# A Nanobody Against an Acidic Site on a Fish Interleukin

An aspartate in a loop of the target stood out at this site, met by a phenylalanine, an arginine and a tryptophan of the starting nanobody. It belonged to an acid-rich surface of helices and loops on an interleukin family protein from the fish group Clupeocephala, possibly represented here by a single domain. All structures and binding verdicts below came from computation, not experiment.

Target sequence: MFTTNLILGSLLLLVHCRSAVSRKVDCTERCCLFVENVPGKLKNLRVLFQDIKGYYEDNDDLESVLLDDGVFQNFKSRYGCHAVNDVLRFYRDTVLPAAMNDTLKNEQFKLSIDSIGQTFKTLMRDILACRNYFSCVEPFDIKNIVKSYNGMESKGMFKAMGELDVLFNYIEEYLASKRRRH

Starting nanobody sequence: QVKLEESGGGSVQAGGSLRLSCAASGHTFDILSMGWFRQVPGKEREGVARIYVEGGAIWYADSVRDRFTISQDNAKNTVYLQMNSLKLEDTAIYYCTLKIYIRGVKYGKARVWGQGTQVTVSS

Predicted structure:
């Protein structure tokens, strides 16, 4: 009776307050906050890459490009975050393990590669959790990148690792396009 | 297009010195790094030295560290390799190489190769 009416009135007020606050602010929502925090994550990744980039670039004698403009066009397509996530998965599952195996004796490189891998796991988790925020609907097929990588044989690992900064730039530009406007 | 012109190769006695030069010509390419690879026929190319244009960070292969010196003249888009205390195992074809940003591909990087110059070290 009395308590039922009070509860209904309180719920209506809370809904109105939340709606007004949500409409006016801000980046308190998880996916908005994730996108706003990405520059800091990518800055850390670039620092980790600086420690190792010379080695991979100096051992890559290939003229061809693995992460070409077509990869970035897929990021901007209806594949969107699925394309980003599948490229990250390819690195986590294929490239980074191969690089780790190549540098078993170099403790500093091992730490940097492991840290990059952990950050990729976190990015992939957040990107997938926010797929509705990104409005990406089509699954992506990574086969062409994998085929190109395998065609480079032993040099593929050096090429792919040397292109990490390219990958970071593509991801940053994609996620920046998803930031809330002022 | 970028063209690379190498010079300074030749024959020298062991313990001697040579200086390689490589001039880049062409317009509108941003050069990231300049360097040298070498190749003994029948073997893979191996990196020798590299200098980043921005910041000037240098790398040397262990086999040439303390004997070879890389330097650059950015006003002329030219890279040099001073090779001192040459050994028989330094005999190879030396290739000048660049990393550049690809025109029309955002963030894309490519490697460009010179024609190579022979260095022969004899005892």
């Amino acid at each position: 009776m009395f308590t039922t009416n009070l509860i209904l009135g309180s719920l209506l007020l809370l809904v109105h307050c939340r709606s007004a606050v949500s409409r006016k602010v801000d980046c308190t929502e998880r996916c908005c906050l994730f996108v706003e925090n990405v520059p800091g994550k990518l800055k850390n990744l670039r620092v980790l890459f600086q420690d190792i980039k010379g080695y991979y670039e100096d051992n890559d004698d290939l003229e061809s490009v693995l992460l070409d403009d077509g990869v970035f066009q897929n990021f901007k397509s209806r594949y969107g975050c699925h394309a980003v996530n599948d490229v990250l998965r390819f690195y986590r599952d294929t490239v980074l393990p191969a690089a780790m195996n190549d540098t078993l004796k170099n403790e500093q490189f091992k730490l940097s590669i492991d840290s990059i891998g952990q950050t990729f796991k976190t990015l992939m988790r957040d990107i997938l959790a926010c797929r509705n925020y990104f409005s990406c609907v089509e699954p992506f097929d990574i086969k062409n990148i994998v085929k190109s990588y395998n065609g480079m044989e032993s040099k593929g690992m050096f090429k792919a690792m040397g292109e990490l900064d390219v990958l970071f730039n593509y991801i940053e530009e994609y996620l920046a396009s998803k930031r809330r406007r002022h | 297009q970028v063209k690379l012109e190498e010079s300074g190769g030749g024959s020298v006695q062991a313990g001697g010195s040579l200086r390689l030069s490589c001039a880049a010509s062409g317009h509108t390419f941003d050069i990231l790094s300049m360097g040298w690879f070498r190749q003994v026929p029948g073997k893979e190319r191996e990196g020798v030295a590299r200098i980043y244009v921005e910041g000037g960070a240098i790398w040397y292969a262990d086999s040439v560290r303390d004997r070879f010196t890389i330097s650059q003249d950015n006003a002329k888009n030219t890279v040099y390799l001073q090779m001192n205390s040459l050994k028989l195992e330094d005999t190879a074809i030396y290739y000048c190489t660049l990393k550049i940003y690809i025109r029309g591909v955002k963030y894309g990087k490519a490697r460009v190769w010179g024609q190579g110059t022979q260095v022969t070290v004899s005892s």

Numbering ran sequentially along each chain, without an antibody scheme. The binder's CDR2 faced the target helix bearing Lys53, Glu57 and Asp58, while its framework met the loop around that aspartate, Asp61. CDR3 reached across both and onto a helix carrying Asp165 and Tyr170. Each candidate was made from, and compared with, the best design so far, called the template.

## CDR2 and the charged contacts of CDR3

The first candidate carried p.Tyr52Phe in CDR2, where the tyrosine lay against the target's Lys53 and hydrogen-bonded to Glu57. Predicted affinity decreased sharply, and no reliable complex could be modelled. Phenylalanine lacks only the hydroxyl, so the bond to Glu57 probably mattered more than the ring could make up for.

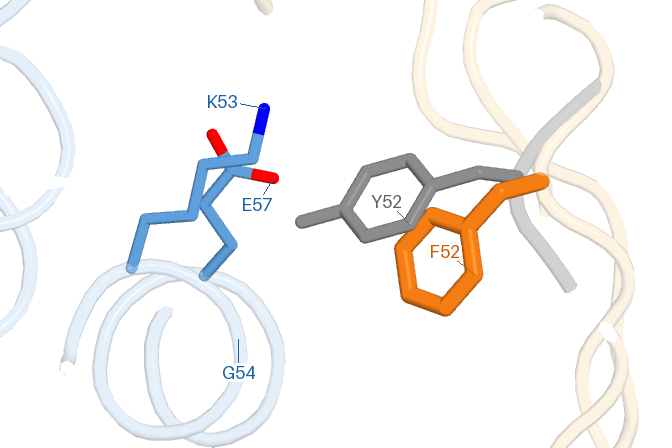
The site of p.Tyr52Phe beside target Lys53, Gly54 and Glu57, with the old side chain gray, the new one orange and target residues blue. Dashes in these pictures mark polar contacts in a single prediction; the description keeps to bonds found in a majority of the models.

Two CDR3 replacements came together in p.Lys109His and p.Arg111Leu. Lys109 formed salt bridges with the target's Glu57 and Asp165 and a hydrogen bond to the Gly162 backbone. Arg111 bonded to the backbone of Glu57 and Asp60 and rested on Asp61. The candidate scored far below the template, with no dependable binding geometry. Removing positive charge from so acidic a surface was a plausible cause, though neither replacement could be singled out.

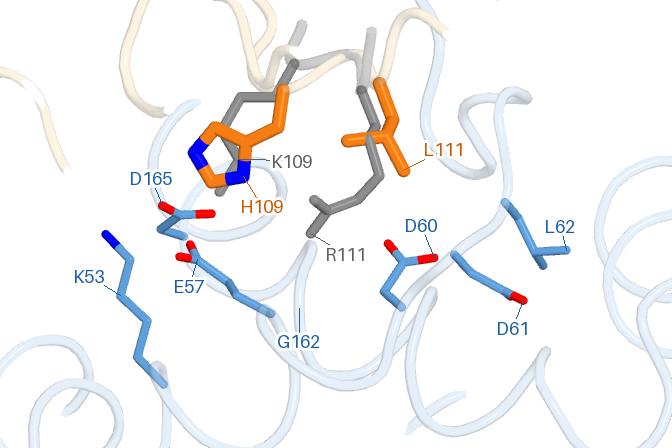
The pair p.Lys109His and p.Arg111Leu near target Glu57, Asp60, Asp61, Gly162 and Asp165.

In CDR3, p.Lys106His replaced a lysine whose side chain paired with the target's Glu173 and whose backbone bonded to Tyr170. Predicted affinity increased, and this candidate became the template. His106 gave up those contacts and settled against Asn169, while the binder's Lys109 gained contact with target Val166. The loop may have seated itself more favorably, outweighing the lost salt bridge.

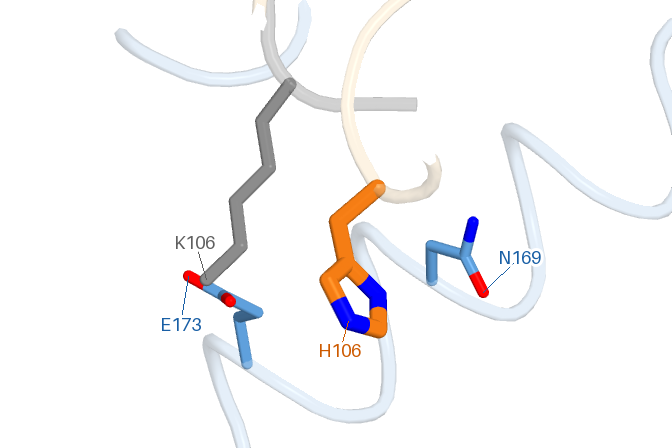
The replacement p.Lys106His near target Asn169 and Glu173, with the old binder laid onto the new pose.

With p.Tyr52Glu, an acid took the place of the tyrosine touching target Lys53 and Glu57. It scored below the template. Glu52 formed a salt bridge with Lys53, and the binder's Glu44 found another with target Lys155, but the bond to Glu57 was gone and binder Arg50 no longer nestled against Asp58. The new charge pairs perhaps compensated in part, making this milder than phenylalanine.

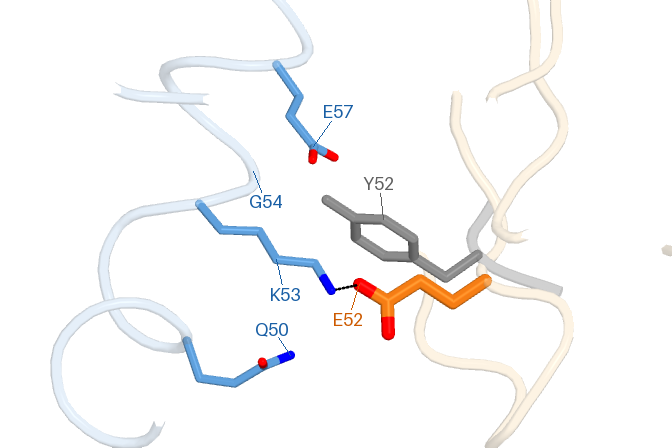
The replacement p.Tyr52Glu with target Gln50, Lys53, Gly54 and Glu57.

The next candidate combined p.Val105Asn and p.Ala110Arg in CDR3. By this stage Val105 had no steady partner, and Ala110 only grazed the target's Val65. Predicted affinity increased, and both replacements were carried forward. Asn105 still made no lasting contact, while Arg110 brushed Glu63 and Val65. Added positive charge might have suited the acidic loop, but such faint contacts neither explained the gain nor assigned it to one replacement.

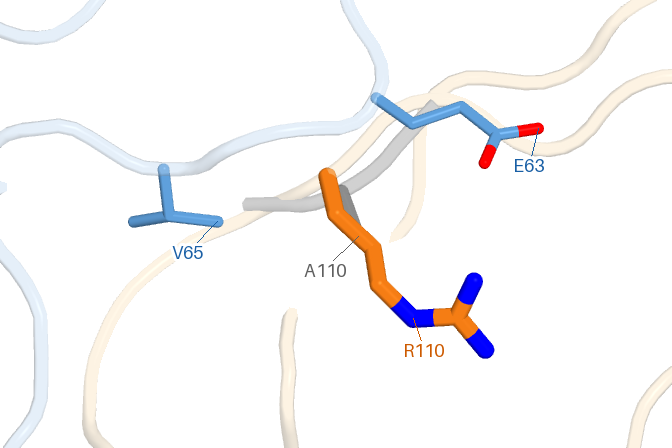
The replacement p.Ala110Arg beside target Glu63 and Val65.

The replacement p.Lys109Arg kept the charge of the lysine that joined target Glu57, Asp165, Gly162 and now Val166. The candidate fell far below the template and could not be placed on the target with confidence. Arginine's broad, flat tip may have fitted poorly where a compact amine had served.

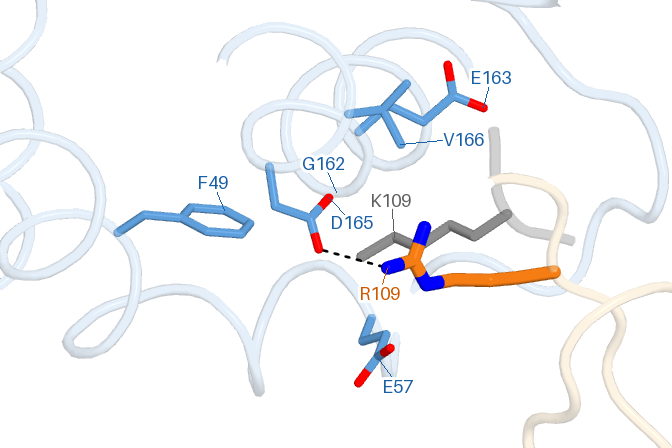
The replacement p.Lys109Arg among target Glu57, Gly162, Asp165 and Val166.

Another candidate paired p.Tyr52Trp, at the CDR2 contact with target Lys53 and Glu57, with p.Ile102Ser, at a CDR3 residue that skimmed Val65. Predicted affinity decreased steeply, and the binding mode was left uncertain. Tryptophan is larger and lacks the hydroxyl, which fitted the earlier losses at position 52, although the serine could also have contributed.

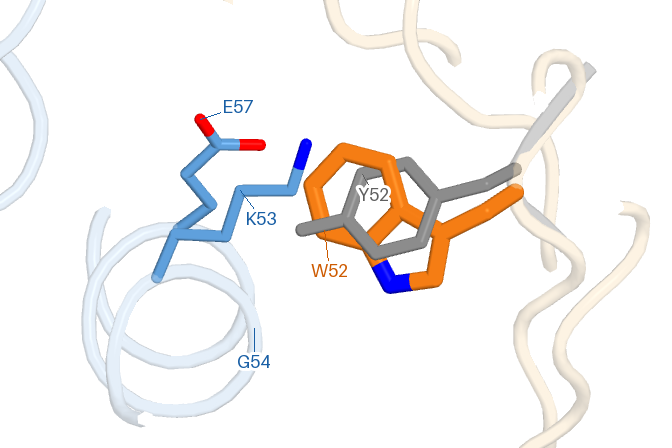
The replacement p.Tyr52Trp near target Lys53, Gly54 and Glu57.

## CDR3 between the acidic loop and the Tyr170 helix

Neighboring arginines were exchanged in p.Arg110Gly and p.Arg111Ser. The first lightly touched target Glu63 and Val65; the second held the backbone of Glu57 and Asp60 and lay on Asp61. The pair scored far below the template. Gly110 and Ser111 made only glancing contacts, and the binder's Trp113 lost its bond to the Asp61 backbone. Framework residues Phe37 and Arg45 gained contacts, but these apparently could not replace the arginines' hold on the loop.

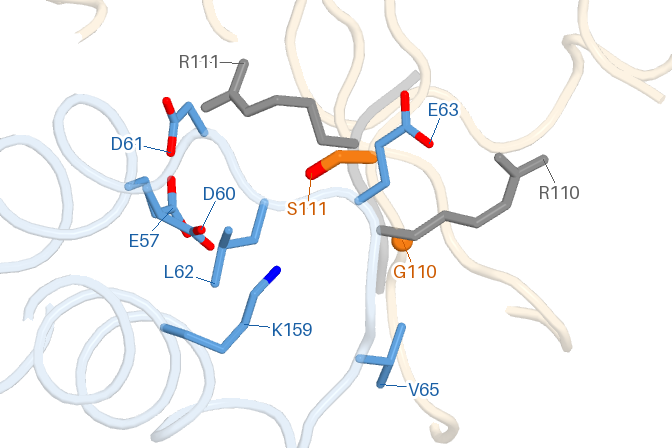
The pair p.Arg111Ser and p.Arg110Gly along target Glu57, Asp60, Asp61, Leu62, Glu63 and Val65.

The replacement p.Gly108Thr added a side chain to a CDR3 residue whose backbone hydrogen-bonded to the target's Tyr170. Predicted affinity was essentially unchanged, and the template was retained. Thr108 kept only a faint touch on Tyr170, while binder His106 gained a hydrogen bond and close contact with target Asp69. Loss and gain may have cancelled.

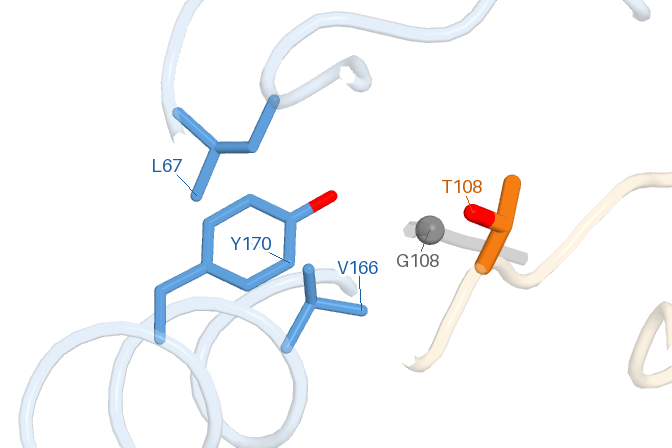
The replacement p.Gly108Thr near target Leu67, Val166 and Tyr170.

At the same glycine, with its bond to target Tyr170, p.Gly108Ala added just a methyl group. This candidate scored above the template and succeeded it. Ala108 lost the bond but lightly met Val65, Leu67 and Tyr170, and the binder's Tyr107 regained a lapsed contact with Asn169. A methyl probably suited this nonpolar patch better than threonine's branched, partly polar side chain, and may have steadied the loop.

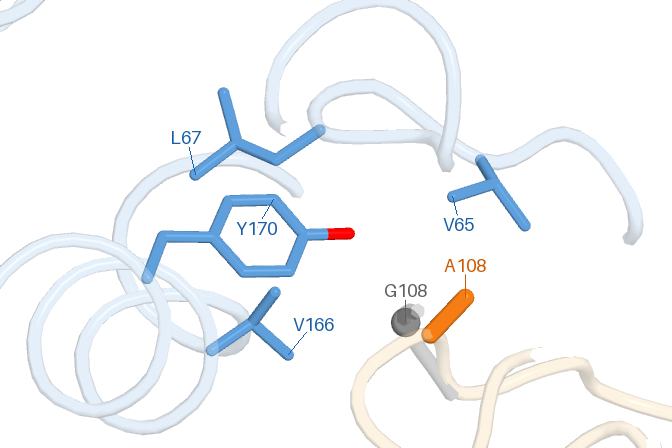
The replacement p.Gly108Ala facing target Val65, Leu67, Val166 and Tyr170.

Next, p.Arg110Pro replaced an arginine that now rested against the target's Val65. A large decrease in predicted affinity followed, with no trustworthy complex. Besides removing charge and reach, proline restricts the backbone, and it could have displaced the binder's flanking Lys109 and Arg111.

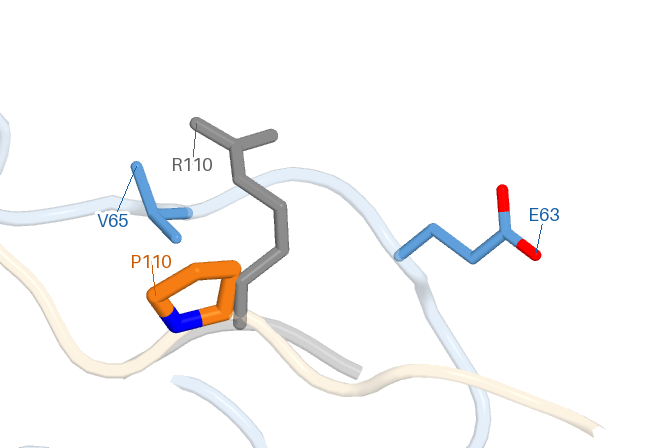
The replacement p.Arg110Pro beside target Glu63 and Val65.

The replacement p.Lys109Gln put a neutral amide in place of the amine bridging target Glu57 and Asp165. Predicted affinity decreased. Gln109 hydrogen-bonded to Asp165 and still touched Val166, but lost Glu57 and Gly162. The binder's Lys99 also lost its salt bridge to Asp60, although framework Glu44 and Arg45 paired with target Lys155 and Asp61. Glutamine seemed slender enough to fit, yet unable to hold the acids together.

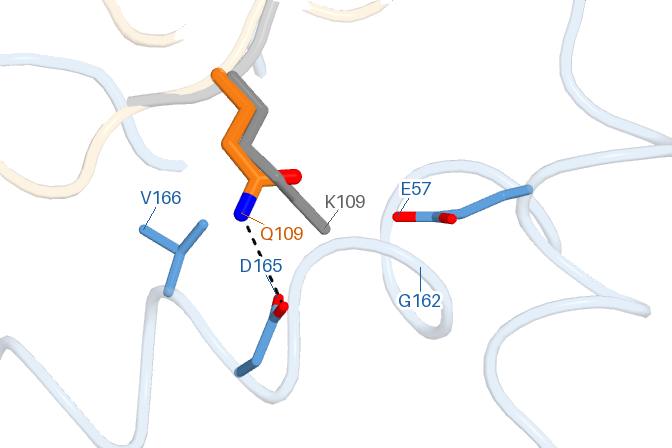
The replacement p.Lys109Gln among target Glu57, Gly162, Asp165 and Val166.

In CDR3, p.Tyr107Leu and p.Arg110Ser altered the residues lying against target Asn169 and Val65, respectively. The candidate came in far below the template. Leu107 preserved the Asn169 contact, whereas Ser110 left Val65 and only brushed Glu63. Losing Arg110 was a possible cause, consistent with the glycine and proline candidates, but the missing aromatic ring could not be excluded.

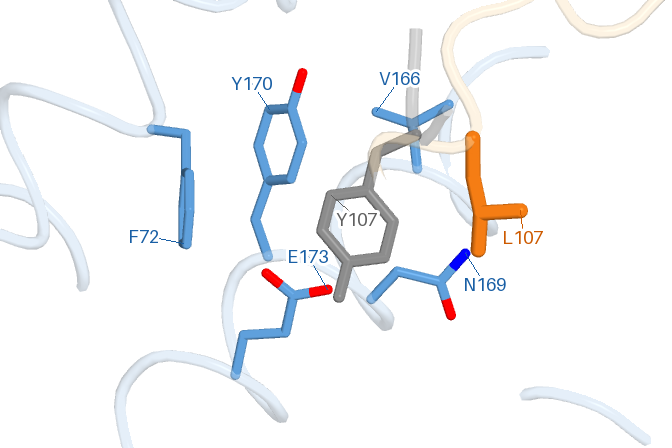
The replacement p.Tyr107Leu near target Val166, Asn169, Tyr170 and Glu173.

## Around Glu57, Asp58 and Asp165

The replacement p.Lys109Arg was tried on the template containing Ala108, where the lysine still engaged target Glu57, Asp165, Gly162 and Val166. Once again predicted affinity decreased sharply. This time a complex was modelled: Arg109 kept the salt bridges but lost the Gly162 bond and the Val166 contact. New contacts from binder Asn105 to Tyr170 and from Tyr107 to Glu173 did not compensate. Charge alone appeared insufficient without the right shape.

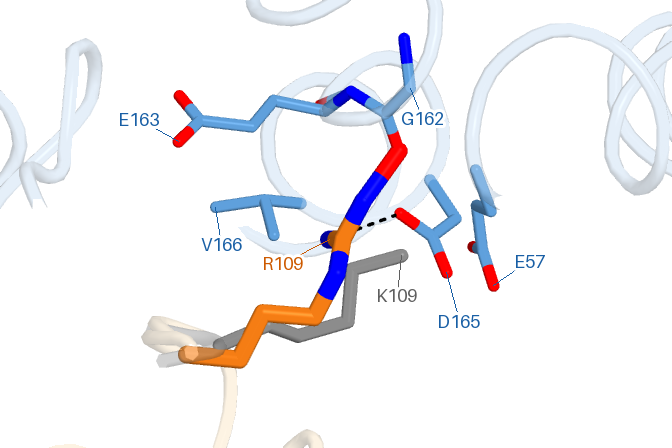
The replacement p.Lys109Arg with target Glu57, Gly162, Glu163, Asp165 and Val166.

In CDR2, p.Arg50Tyr replaced the arginine that formed a salt bridge with the target's Asp58. It scored far below the template, and no convincing arrangement of the two proteins emerged. A neutral ring probably left Asp58 without a counter-charge at the interface.

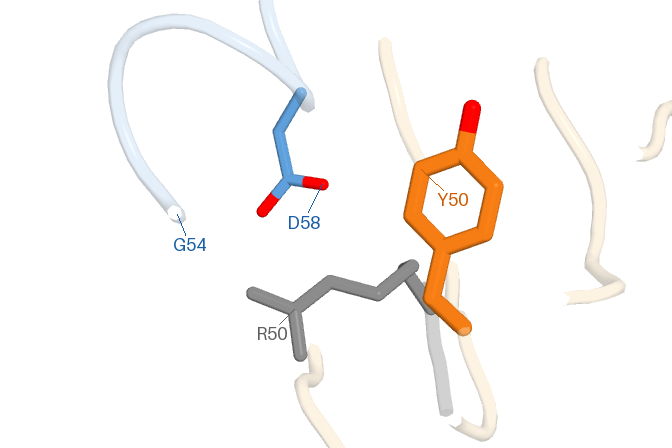
The replacement p.Arg50Tyr near target Gly54 and Asp58.

Also in CDR2, p.Trp59Lys exchanged the ring lying over target Asp58 for a positive side chain. The candidate scored level with the template and was not adopted. Lys59 only grazed Asp58, forming no salt bridge, and binder Phe37 lost contact with Asp61. The ring seemed dispensable, and extra charge perhaps offered little where Arg50 already paired with the acid.

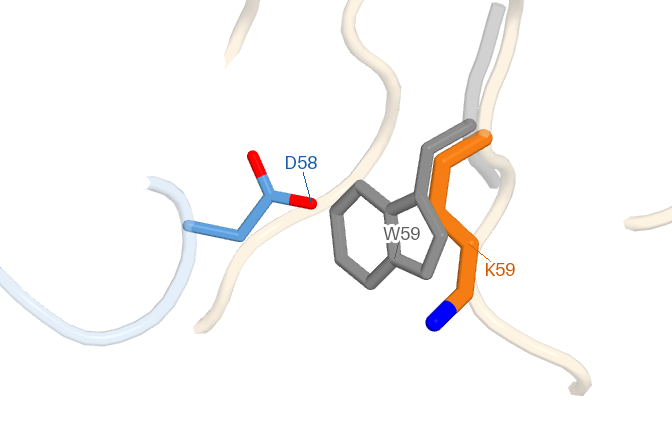
The replacement p.Trp59Lys beside target Asp58.

Histidines entered two positions through p.Arg50His and p.Lys109His, replacing the partner of target Asp58 and the bridge between Glu57 and Asp165. Predicted affinity decreased greatly, leaving no credible model of the complex. Histidine is shorter and mostly uncharged at neutral pH, so it probably reproduced neither role, though the separate effects were unresolved.

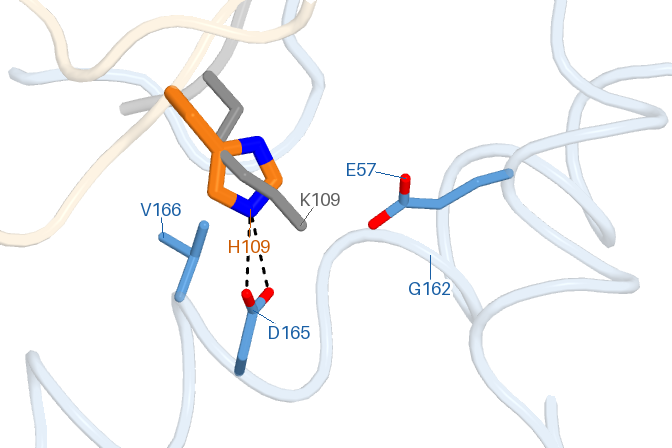
The replacement p.Lys109His among target Glu57, Gly162, Asp165 and Val166.

With p.Lys109Trp, a large ring replaced the lysine held by target Glu57, Asp165 and Gly162. The result lay far below the template. Trp109 leaned on Asp165 and Val166 without the lysine's polar bonds. The binder's Arg50 picked up Glu57, but its Phe37, Tyr52 and Lys99 lost their contacts with Asp61, Lys53 and Asp60, respectively. The bulk likely shifted the wider interface.

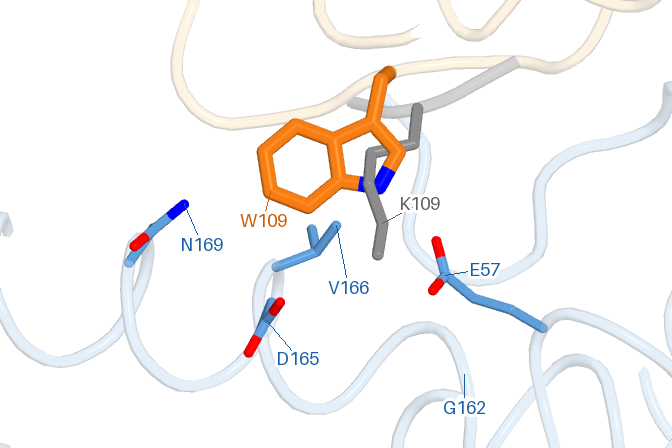
The replacement p.Lys109Trp with target Glu57, Gly162, Asp165, Val166 and Asn169.

## What the site favored

The best design carried p.Val105Asn, p.Lys106His, p.Gly108Ala and p.Ala110Arg, all in CDR3. Its predicted affinity was far above that of the starting nanobody, and its interface was modelled with confidence.

Final nanobody sequence: QVKLEESGGGSVQAGGSLRLSCAASGHTFDILSMGWFRQVPGKEREGVARIYVEGGAIWYADSVRDRFTISQDNAKNTVYLQMNSLKLEDTAIYYCTLKIYIRGNHYAKRRVWGQGTQVTVSS

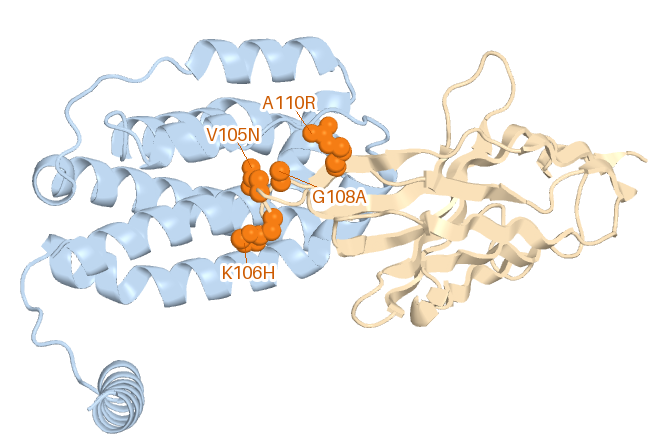
The final complex, with the target pale blue, the binder pale orange and side chains differing from the start shown as orange spheres.

The predictions favored a binder that met this acidic surface with precisely placed positive groups and hydrogen-bond donors. Position 109 called for lysine, slim enough to link target Glu57 and Asp165 while reaching the Gly162 backbone. Position 50 favored arginine against Asp58, and position 52 a tyrosine with its hydroxyl on Glu57. Arg111 appeared to secure the acidic loop, though it was never replaced alone. Binder Phe37, Lys99 and Trp113 also engaged that loop but went untested.

Toward the other side of the site, the models preferred a small nonpolar alanine at 108 and histidine over lysine at 106, while every candidate that gave up Arg110 scored far lower. Position 59 tolerated lysine without benefit. The predictions argued against bulky or neutral side chains at 109, including even the like-charged arginine, against losing the charge at 50 or the hydroxyl at 52, and against proline at 110.